# Nanobody replacements against a phasin domain

A tyrosine sits amid a helical site on the target, a phasin domain-containing protein, with positively charged side chains around it and a hydrophobic patch nearby.

Target sequence: MDIQPKFEADMTVRSFAYTAKQLARTQTSLAPSAQYERILAEAEKHRSALRLVQRDVFEMLEQGLRMHTVTKAESDRIRQNASQTVTQAQLAISRIAAQYAPHKLAA

Starting nanobody: QLQLQESGPGLVKPSETLSLTCTVSGGSVSDEEYLSSWIRQPPGKGLEWIGHIDYDGDTDYNPSLENRVTISVDTSKNQFSLKLSSVTAADTAVYYCARFNVRNILSGIRPYRGQGTLVTVSS

Computed backbone of the complex, before any changes:
């Protein structure tokens, strides 16, 4: 399997943005706080998926180091890039979810 | 048993418009549970998300491409399409169509749905 953490992270953020939009459009009969709670639950599912992407990258690098198919320098660089990518995606999910907070709508 | 098939010209001249169609079978482009997407991979580079369209016709495009991209859906033919205008050699890539189920997010993130089609931009 070819793991591309930037692409995986981008798709996860885009999927969450769409899911949040759909929940807001289809749950219009709920109180705003109940709608927001459902969006937060989906945000956590997407953040958990991002943690799995990072885990999969790290496991692949550990195997590459054992098999001598990846150098330590390559492993260190890839670990840093994956961690940065996942962190940025985690923050993006939180920012999108915050757009649905009841206090934000009251502005 | 959702199946996706890319179709369109494999060769496009510089400055012209790249046009691809994805035919959906085993599902409907009007299905609100799916998000229809275009993705590409230039030779020797990583995958790049181009954009998507939902059942309702709302689009979202990669900011680096958004002034040249149009994604559309044709419900009568059960197809969705990509137009990328003003192409250059940098747009040479394998283009994939994909659909993923918004209720099963992890399955929609990992494997691509189509086999992909190479589009070469060349004189």
């Amino acid at each position: 399997m070819d793991i591309q953490p930037k692409f995986e992270a981008d798709m996860t953020v885009r999927s969450f943005a769409y899911t949040a939009k759909q929940l807001a459009r289809t749950q219009t009969s709920l109180a705003p706080s109940a709608q927001y709670e459902r969006i937060l639950a989906e945000a956590e599912k997407h953040r958990s998926a991002l943690r799995l992407v990072q885990r999969d990258v790290f496991e692949m690098l550990e195997q590459g180091l054992r098999m001598h198919t990846v150098t330590k320098a390559e492993s260190d660089r890839i670990r840093q890039n994956a961690s940065q990518t996942v962190t940025q995606a985690q923050l993006a999910i939180s920012r999108i979810a915050a757009q649905y907070a009841p206090h934000k709508l009251a502005a | 048993q959702l199946q996706l098939q890319e179709s369109g010209p494999g060769l496009v001249k510089p400055s012209e418009t790249l046009s691809l169609t994805c035919t959906v079978s085993g599902g409907s482009v009007s299905d609100e549970e799916y998000l229809s997407s275009w993705i590409r991979q230039p030779p020797g580079k990583g995958l790049e998300w181009i954009g998507h369209i939902d059942y309702d016709g709302d689009t979202d495009y990669n900011p680096s491409l958004e002034n040249r991209v149009t994604i559309s859906v044709d419900t009568s033919k059960n197809q969705f399409s990509l137009k990328l205008s003003s192409v250059t050699a940098a747009d040479t890539a394998v283009y994939y169509c994909a659909r993923f189920n918004v209720r099963n997010i992890l399955s929609g993130i990992r494997p691509y749905r189509g086999q992909g089609t190479l589009v070469t931009v060349s004189s």

The binder's Leu35, Asp54 and Val102 surround that tyrosine, target Tyr18. Acidic CDR2 residues face target Arg14, Lys21 and Arg25, the framework covers target Phe7 and Met11, and CDR3 reaches target His46 and Ala49.

All structures and outcomes here are model predictions, so experiments might disagree. Numbering runs sequentially along each chain, without an antibody scheme. Each design is built from and compared with the reference, the best design so far.

## D56Y

Problem: True or false: D56Y strengthens predicted binding.

Solution: False; it is essentially unchanged. Tyrosine trades a salt bridge to target Arg25 for packing against target Gln22, which may compensate. Binder Arg110 also loses its bridge to target Asp56.

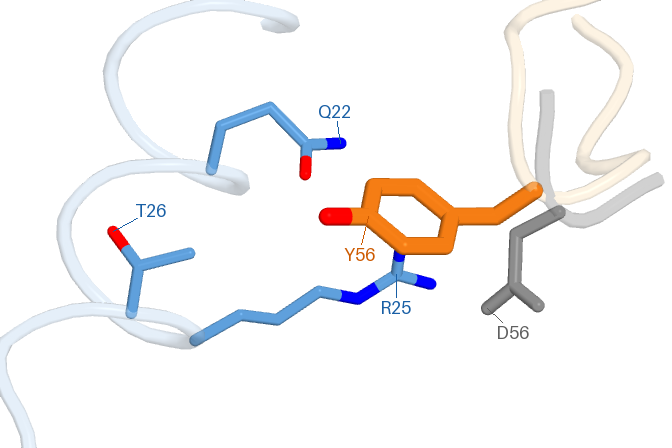
D56Y, with the old side chain gray, the new one orange, and target Gln22, Arg25 and Thr26 blue. Dashes in these pictures mark polar contacts in a single prediction; the discussion ignores those that don't recur across predictions.

## I105L

Problem: Would you keep I105L or drop it?

Solution: Either way; predicted binding hardly shifts. Isoleucine rests against target His46, while leucine only grazes target Ser15 and His46, suggesting that this exact fit is dispensable. The reference stays.

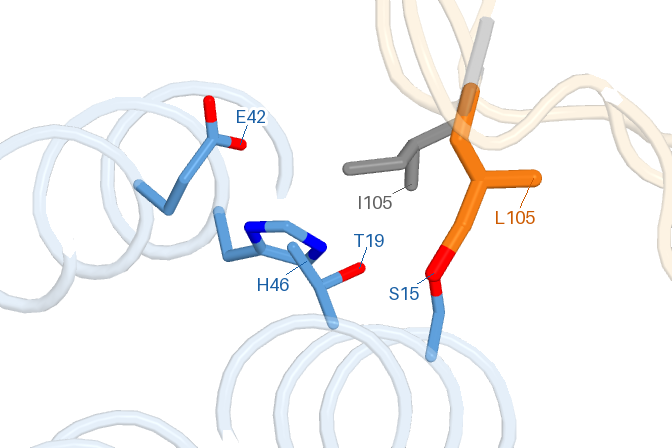
I105L beside target Ser15, Thr19, Glu42 and His46.

## I109H

Problem: Does binding get worse or better with I109H?

Solution: Worse, most likely. Isoleucine lies against target Glu8 and Thr12. A polar ring may fit less well, but the variant cannot be placed reliably.

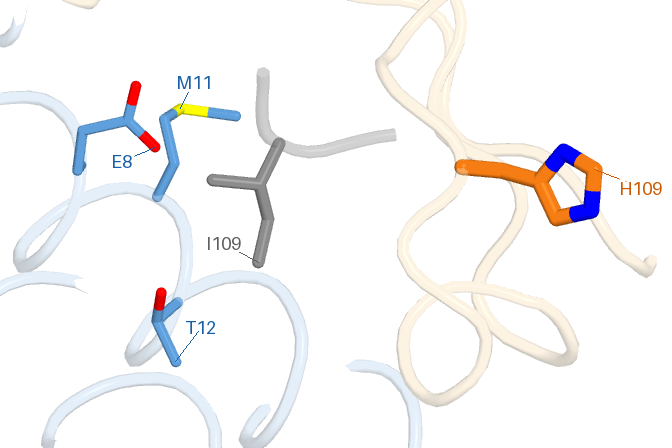
I109H laid onto the reference pose, with target Glu8, Met11 and Thr12.

## D56E

Problem: True or false: D56E strengthens predicted binding.

Solution: True, and this becomes the reference. Both acids form a salt bridge with target Arg25. Glutamate's extra carbon may let the charges meet more comfortably.

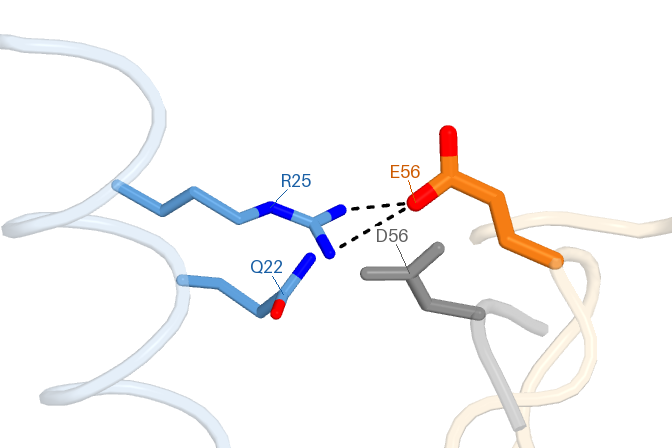
D56E beside target Gln22 and Arg25.

## D60E

Problem: Would you keep D60E or drop it?

Solution: Keep it; predicted binding improves, and it joins D56E in the reference. The salt bridge moves from target Arg14 to Lys21, perhaps through glutamate's longer reach. Binder Ile105 also gains contact with target Ala49.

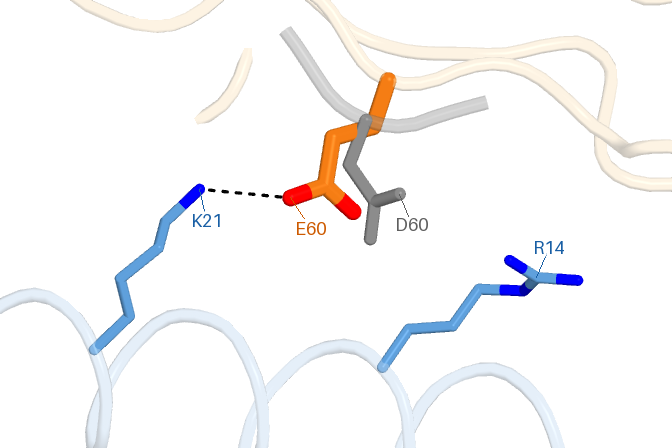
D60E with target Arg14 and Lys21.

## L35Y+F100R

Problem: Is binding worse or better with L35Y+F100R?

Solution: Far worse, by prediction, with no dependable pose. In the reference, binder Leu35 touches target Tyr18 and binder Phe100 covers target Met11. Crowding the first contact or putting charge on the second could each be responsible.

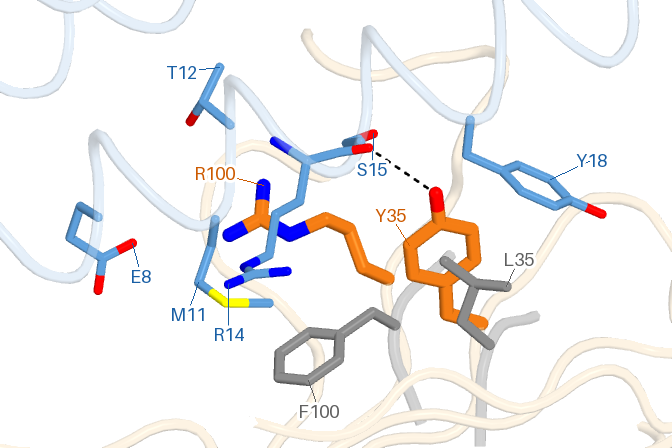
L35Y+F100R with target residues including Met11 and Tyr18.

## N104G

Problem: True or false: N104G strengthens predicted binding.

Solution: False; it gets weaker. Neither residue holds a steady target contact, but binder Ile105 leaves target Lys45 and Ala49 while binder Leu106 gains target Lys45 and His46. Glycine's flexibility may let the loop rearrange.

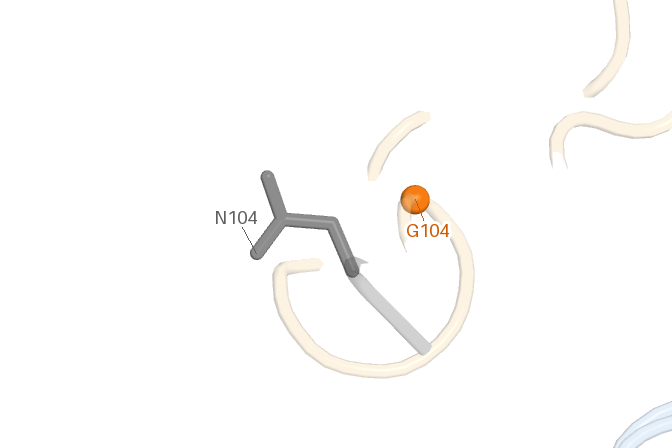
N104G, with no target residue near enough to draw.

## Y55I+I109T

Problem: Would you keep Y55I+I109T or drop it?

Solution: Drop it; predicted binding suffers. Binder position 55 loses its light touch on target Tyr18 and Gln22, and threonine exchanges packing against target Glu8 for a hydrogen bond to it. The two effects cannot be separated.

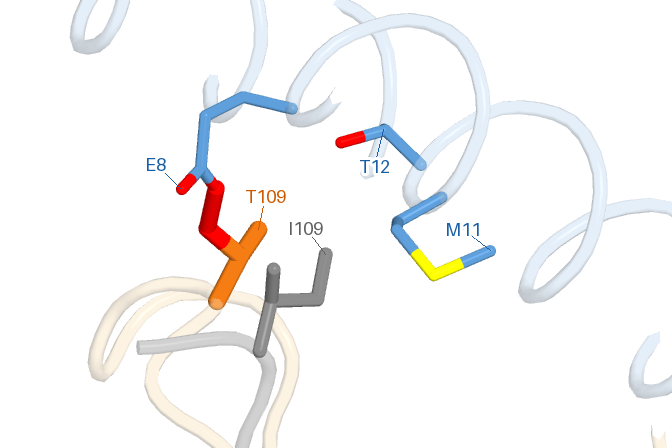
I109T beside target Glu8, Met11 and Thr12.

## D54L+I109Q

Problem: Does D54L+I109Q make binding worse or better?

Solution: Far worse, most likely. Leucine cannot reproduce the hydrogen bond from binder Asp54 to target Tyr18, and glutamine may disturb isoleucine's former contact with target Glu8. Without a trustworthy pose, both explanations are tentative.

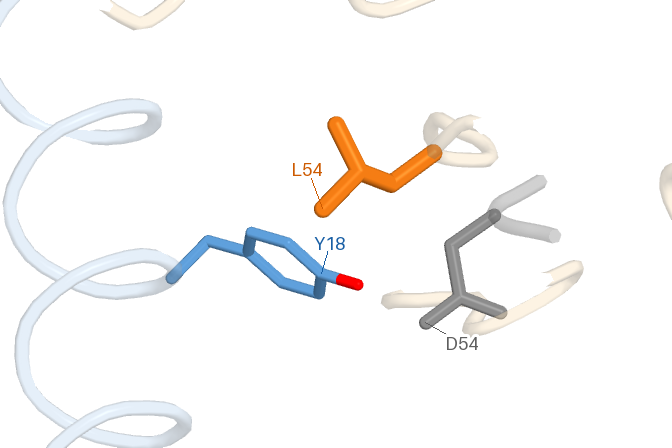
D54L beside target Tyr18.

## N104G+I109R

Problem: True or false: N104G+I109R strengthens predicted binding.

Solution: True, and both replacements enter the reference. The pose shifts: the backbones of binder Gly104 and Val102 gain hydrogen bonds to target Ser15, and binder Phe100 reaches target Phe7.

These gains apparently outweigh several costs. Binder Arg109 has no steady contact where isoleucine met target Glu8, and binder Arg110 loses its bridge to that glutamate. Binder Ile105 leaves target Lys45 and His46, and binder Arg103 approaches the like charge of target Lys45. Since N104G alone fares worse, I109R makes the difference here, perhaps by redirecting a more flexible loop. Its effect without the glycine is untested.

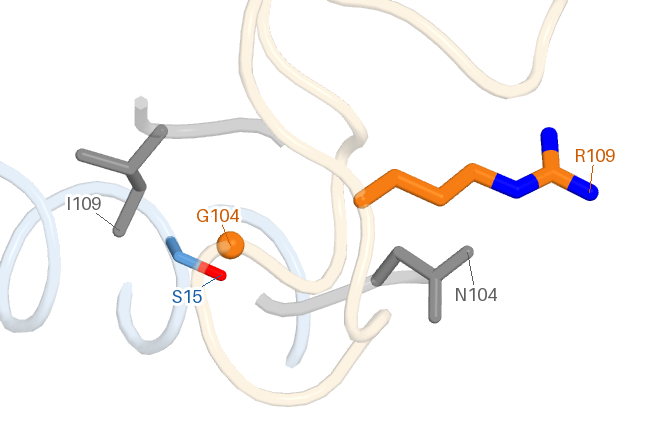
N104G+I109R near target Ser15, with the old binder laid onto the new pose.

## D54W+L106M

Problem: Would you keep D54W+L106M or drop it?

Solution: Drop it; predicted binding suffers badly. A bulky ring replaces the small acid bonded to target Tyr18, and methionine replaces the leucine nestled against target Lys45, His46 and Ala49. Either could hurt, and the pose is too uncertain to say more.

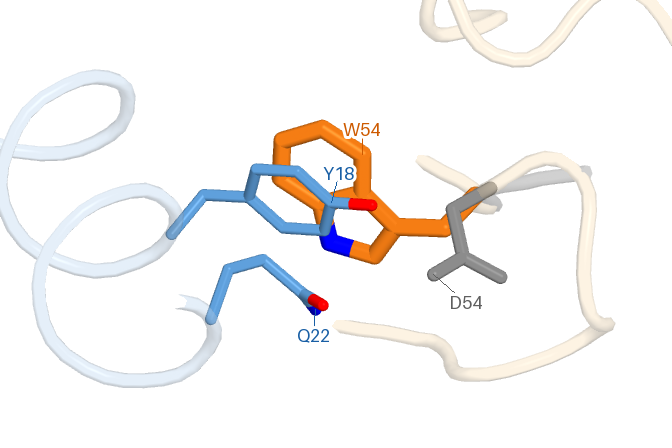
D54W laid onto the reference pose, with target Tyr18 and Gln22.

## L106W

Problem: Does binding get worse or better with L106W?

Solution: Worse, most likely. Tryptophan only brushes target Lys45 and Ala49, apparently too large for leucine's place. The binder shifts, losing its Asp58 bridge to target Lys21 and its Phe100 contact with target Phe7. Its Val102 hydrogen bond moves from target Ser15 to Thr19, and its Arg109 gains a bridge to target Asp56.

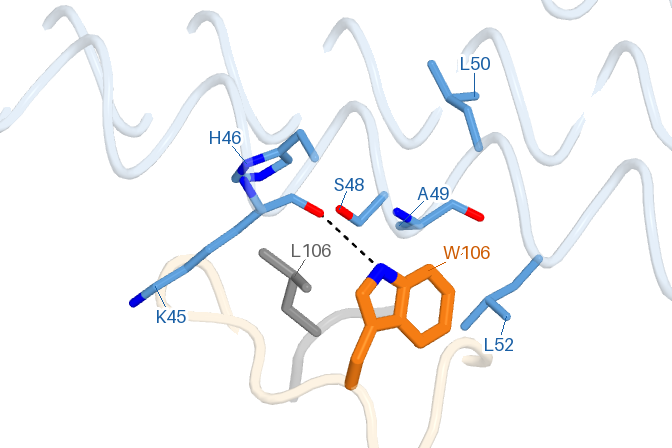
L106W with target residues including Lys45, His46 and Ala49.

## L35I

Problem: True or false: L35I strengthens predicted binding.

Solution: False; it gets much weaker. The side chain moves from target Tyr18 to Arg14 as the pose shifts. Despite new contacts elsewhere, binder Leu47 loses its packing against target Gln4 and Phe7, and binder Trp49 leaves target Met11. Branching nearer the backbone may spoil a close fit.

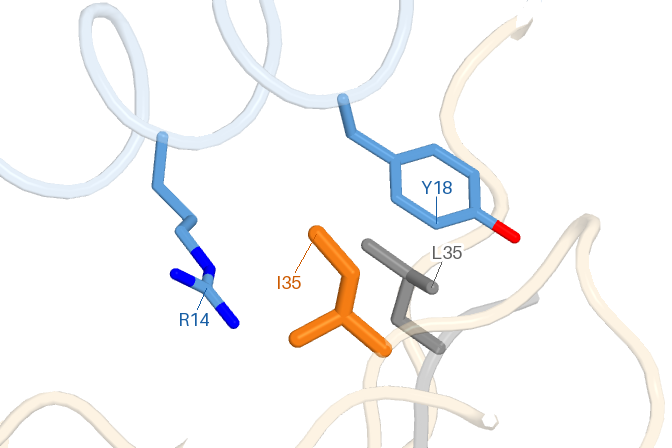
L35I with target Arg14 and Tyr18.

## I105T

Problem: Would you keep I105T or drop it?

Solution: Drop it; predicted binding falls sharply. Smaller, polar threonine loses isoleucine's contact with target Ala49, and the shifted binder gives up links to target Lys21, Phe7 and Ser15. Leucine's earlier neutral result suggests that hydrophobic bulk matters more than exact shape.

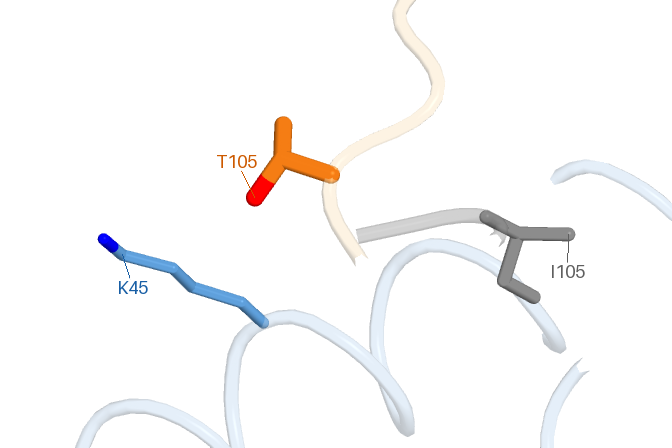
I105T near target Lys45, with the old binder laid onto the new pose.

## I105L+L106F

Problem: Is binding worse or better with I105L+L106F?

Solution: Worse, most likely. Binder Leu105 still meets target Ala49, but phenylalanine leaves target Lys45, His46 and Ala49 to skim target Glu8 and Thr12. The shifted binder gains bonds to target Thr19 and Glu8 but loses a bridge to target Lys21. L106F is the likelier cause, though it is not tested alone.

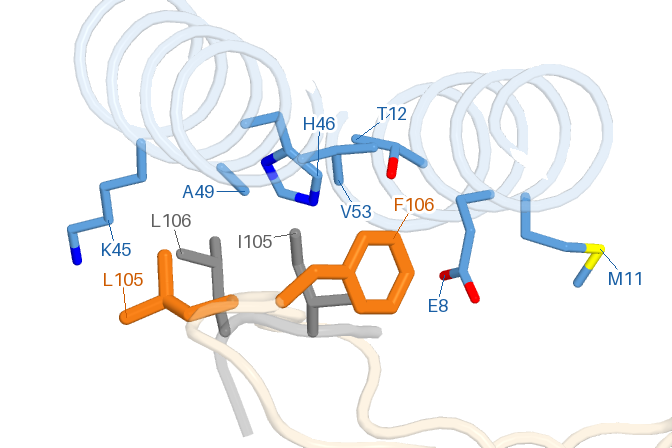
I105L+L106F with target residues including Glu8, Thr12, His46 and Ala49.

## L106H

Problem: True or false: L106H strengthens predicted binding.

Solution: False; it gets far weaker. Of leucine's contacts, histidine retains only a faint one with target Ala49. The pose shifts, and links to target Lys21, Phe7 and Ser15 break. A polar ring seems a poor substitute for an aliphatic anchor.

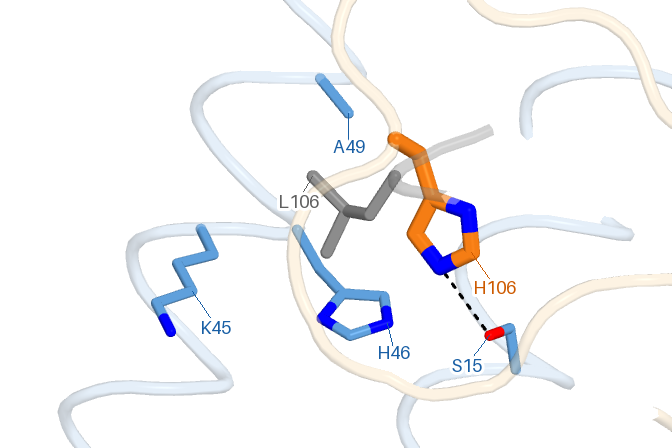
L106H with target Ser15, Lys45, His46 and Ala49.

## E60D+S107R

Problem: Would you keep E60D+S107R or drop it?

Solution: Drop it; predicted binding suffers greatly. Binder Glu60 bridges to target Arg14 in the current reference, whereas the shorter aspartate scarcely reaches it. Neither residue at binder position 107 holds a steady contact. The pose shifts, and binder Asp54 loses its hydrogen bond to target Tyr18. Lost reach fits the D60E result, but S107R may contribute.

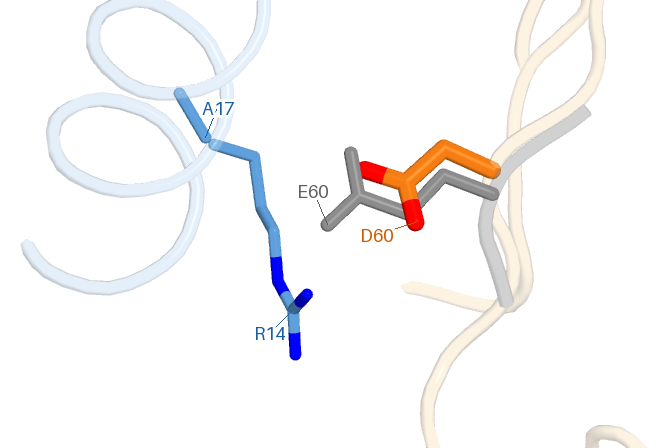
E60D beside target Arg14 and Ala17.

## H52V+E60S

Problem: Does H52V+E60S make binding worse or better?

Solution: Far worse, by prediction, and the binder sits differently. Serine forms hydrogen bonds to target Asp10 and Arg14 in place of the salt bridge. Histidine's glancing contact with target Tyr18 gives way to valine's with target Phe7, Met11 and Arg14. Lost charge is a plausible cause, but neither replacement is isolated.

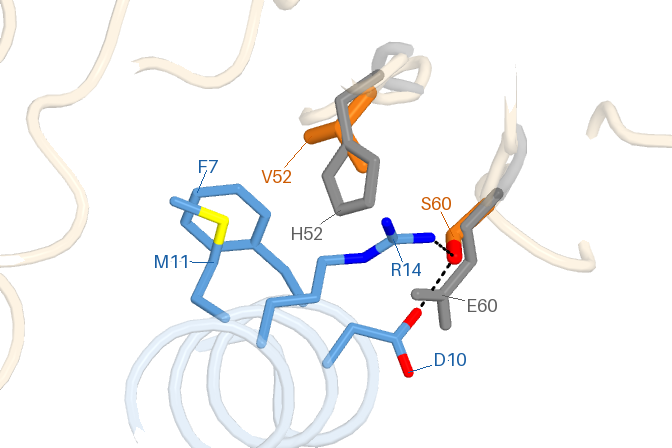
H52V+E60S with target Phe7, Asp10, Met11 and Arg14, the old binder laid onto the new pose.

## What this target wants

The best design is D56E+D60E+N104G+I109R. It is predicted to bind far better than the start, with moderate confidence in its interface.

Final sequence: QLQLQESGPGLVKPSETLSLTCTVSGGSVSDEEYLSSWIRQPPGKGLEWIGHIDYEGDTEYNPSLENRVTISVDTSKNQFSLKLSSVTAADTAVYYCARFNVRGILSGRRPYRGQGTLVTVSS

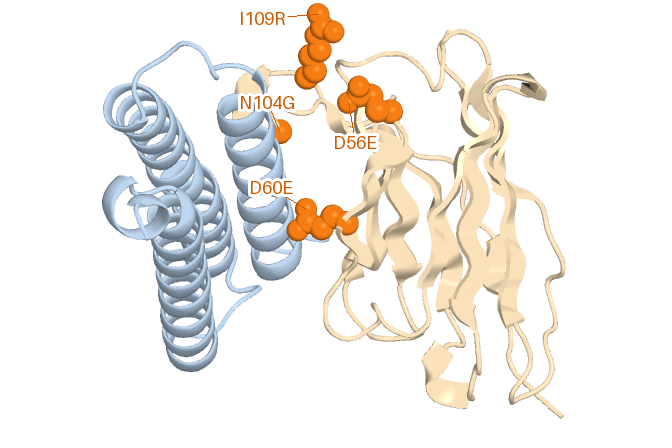
The final complex, with the target pale blue, the binder pale orange and the replaced side chains as orange spheres.

The predictions favor a close fit around target Tyr18, provided by binder Leu35, Asp54 and Val102. Hydrophobic binder Ile39, Leu47, Trp49 and Phe100 cover target Phe7 and Met11. Acids at binder positions 56, 58 and 60 answer target Arg25, Lys21 and Arg14, with glutamate preferred at 56 and 60.

In CDR3, they favor an aliphatic side chain at 105 and leucine at 106, against the target helix bearing Ala49. They also favor Gly104 together with Arg109, a pairing that brings the loop backbone to target Ser15. They argue against that glycine alone, rings at 106, a small polar residue at 105 and even isoleucine at 35. Replacing binder Asp54 or removing the charge at 60 also looks risky, although that evidence comes only from paired replacements.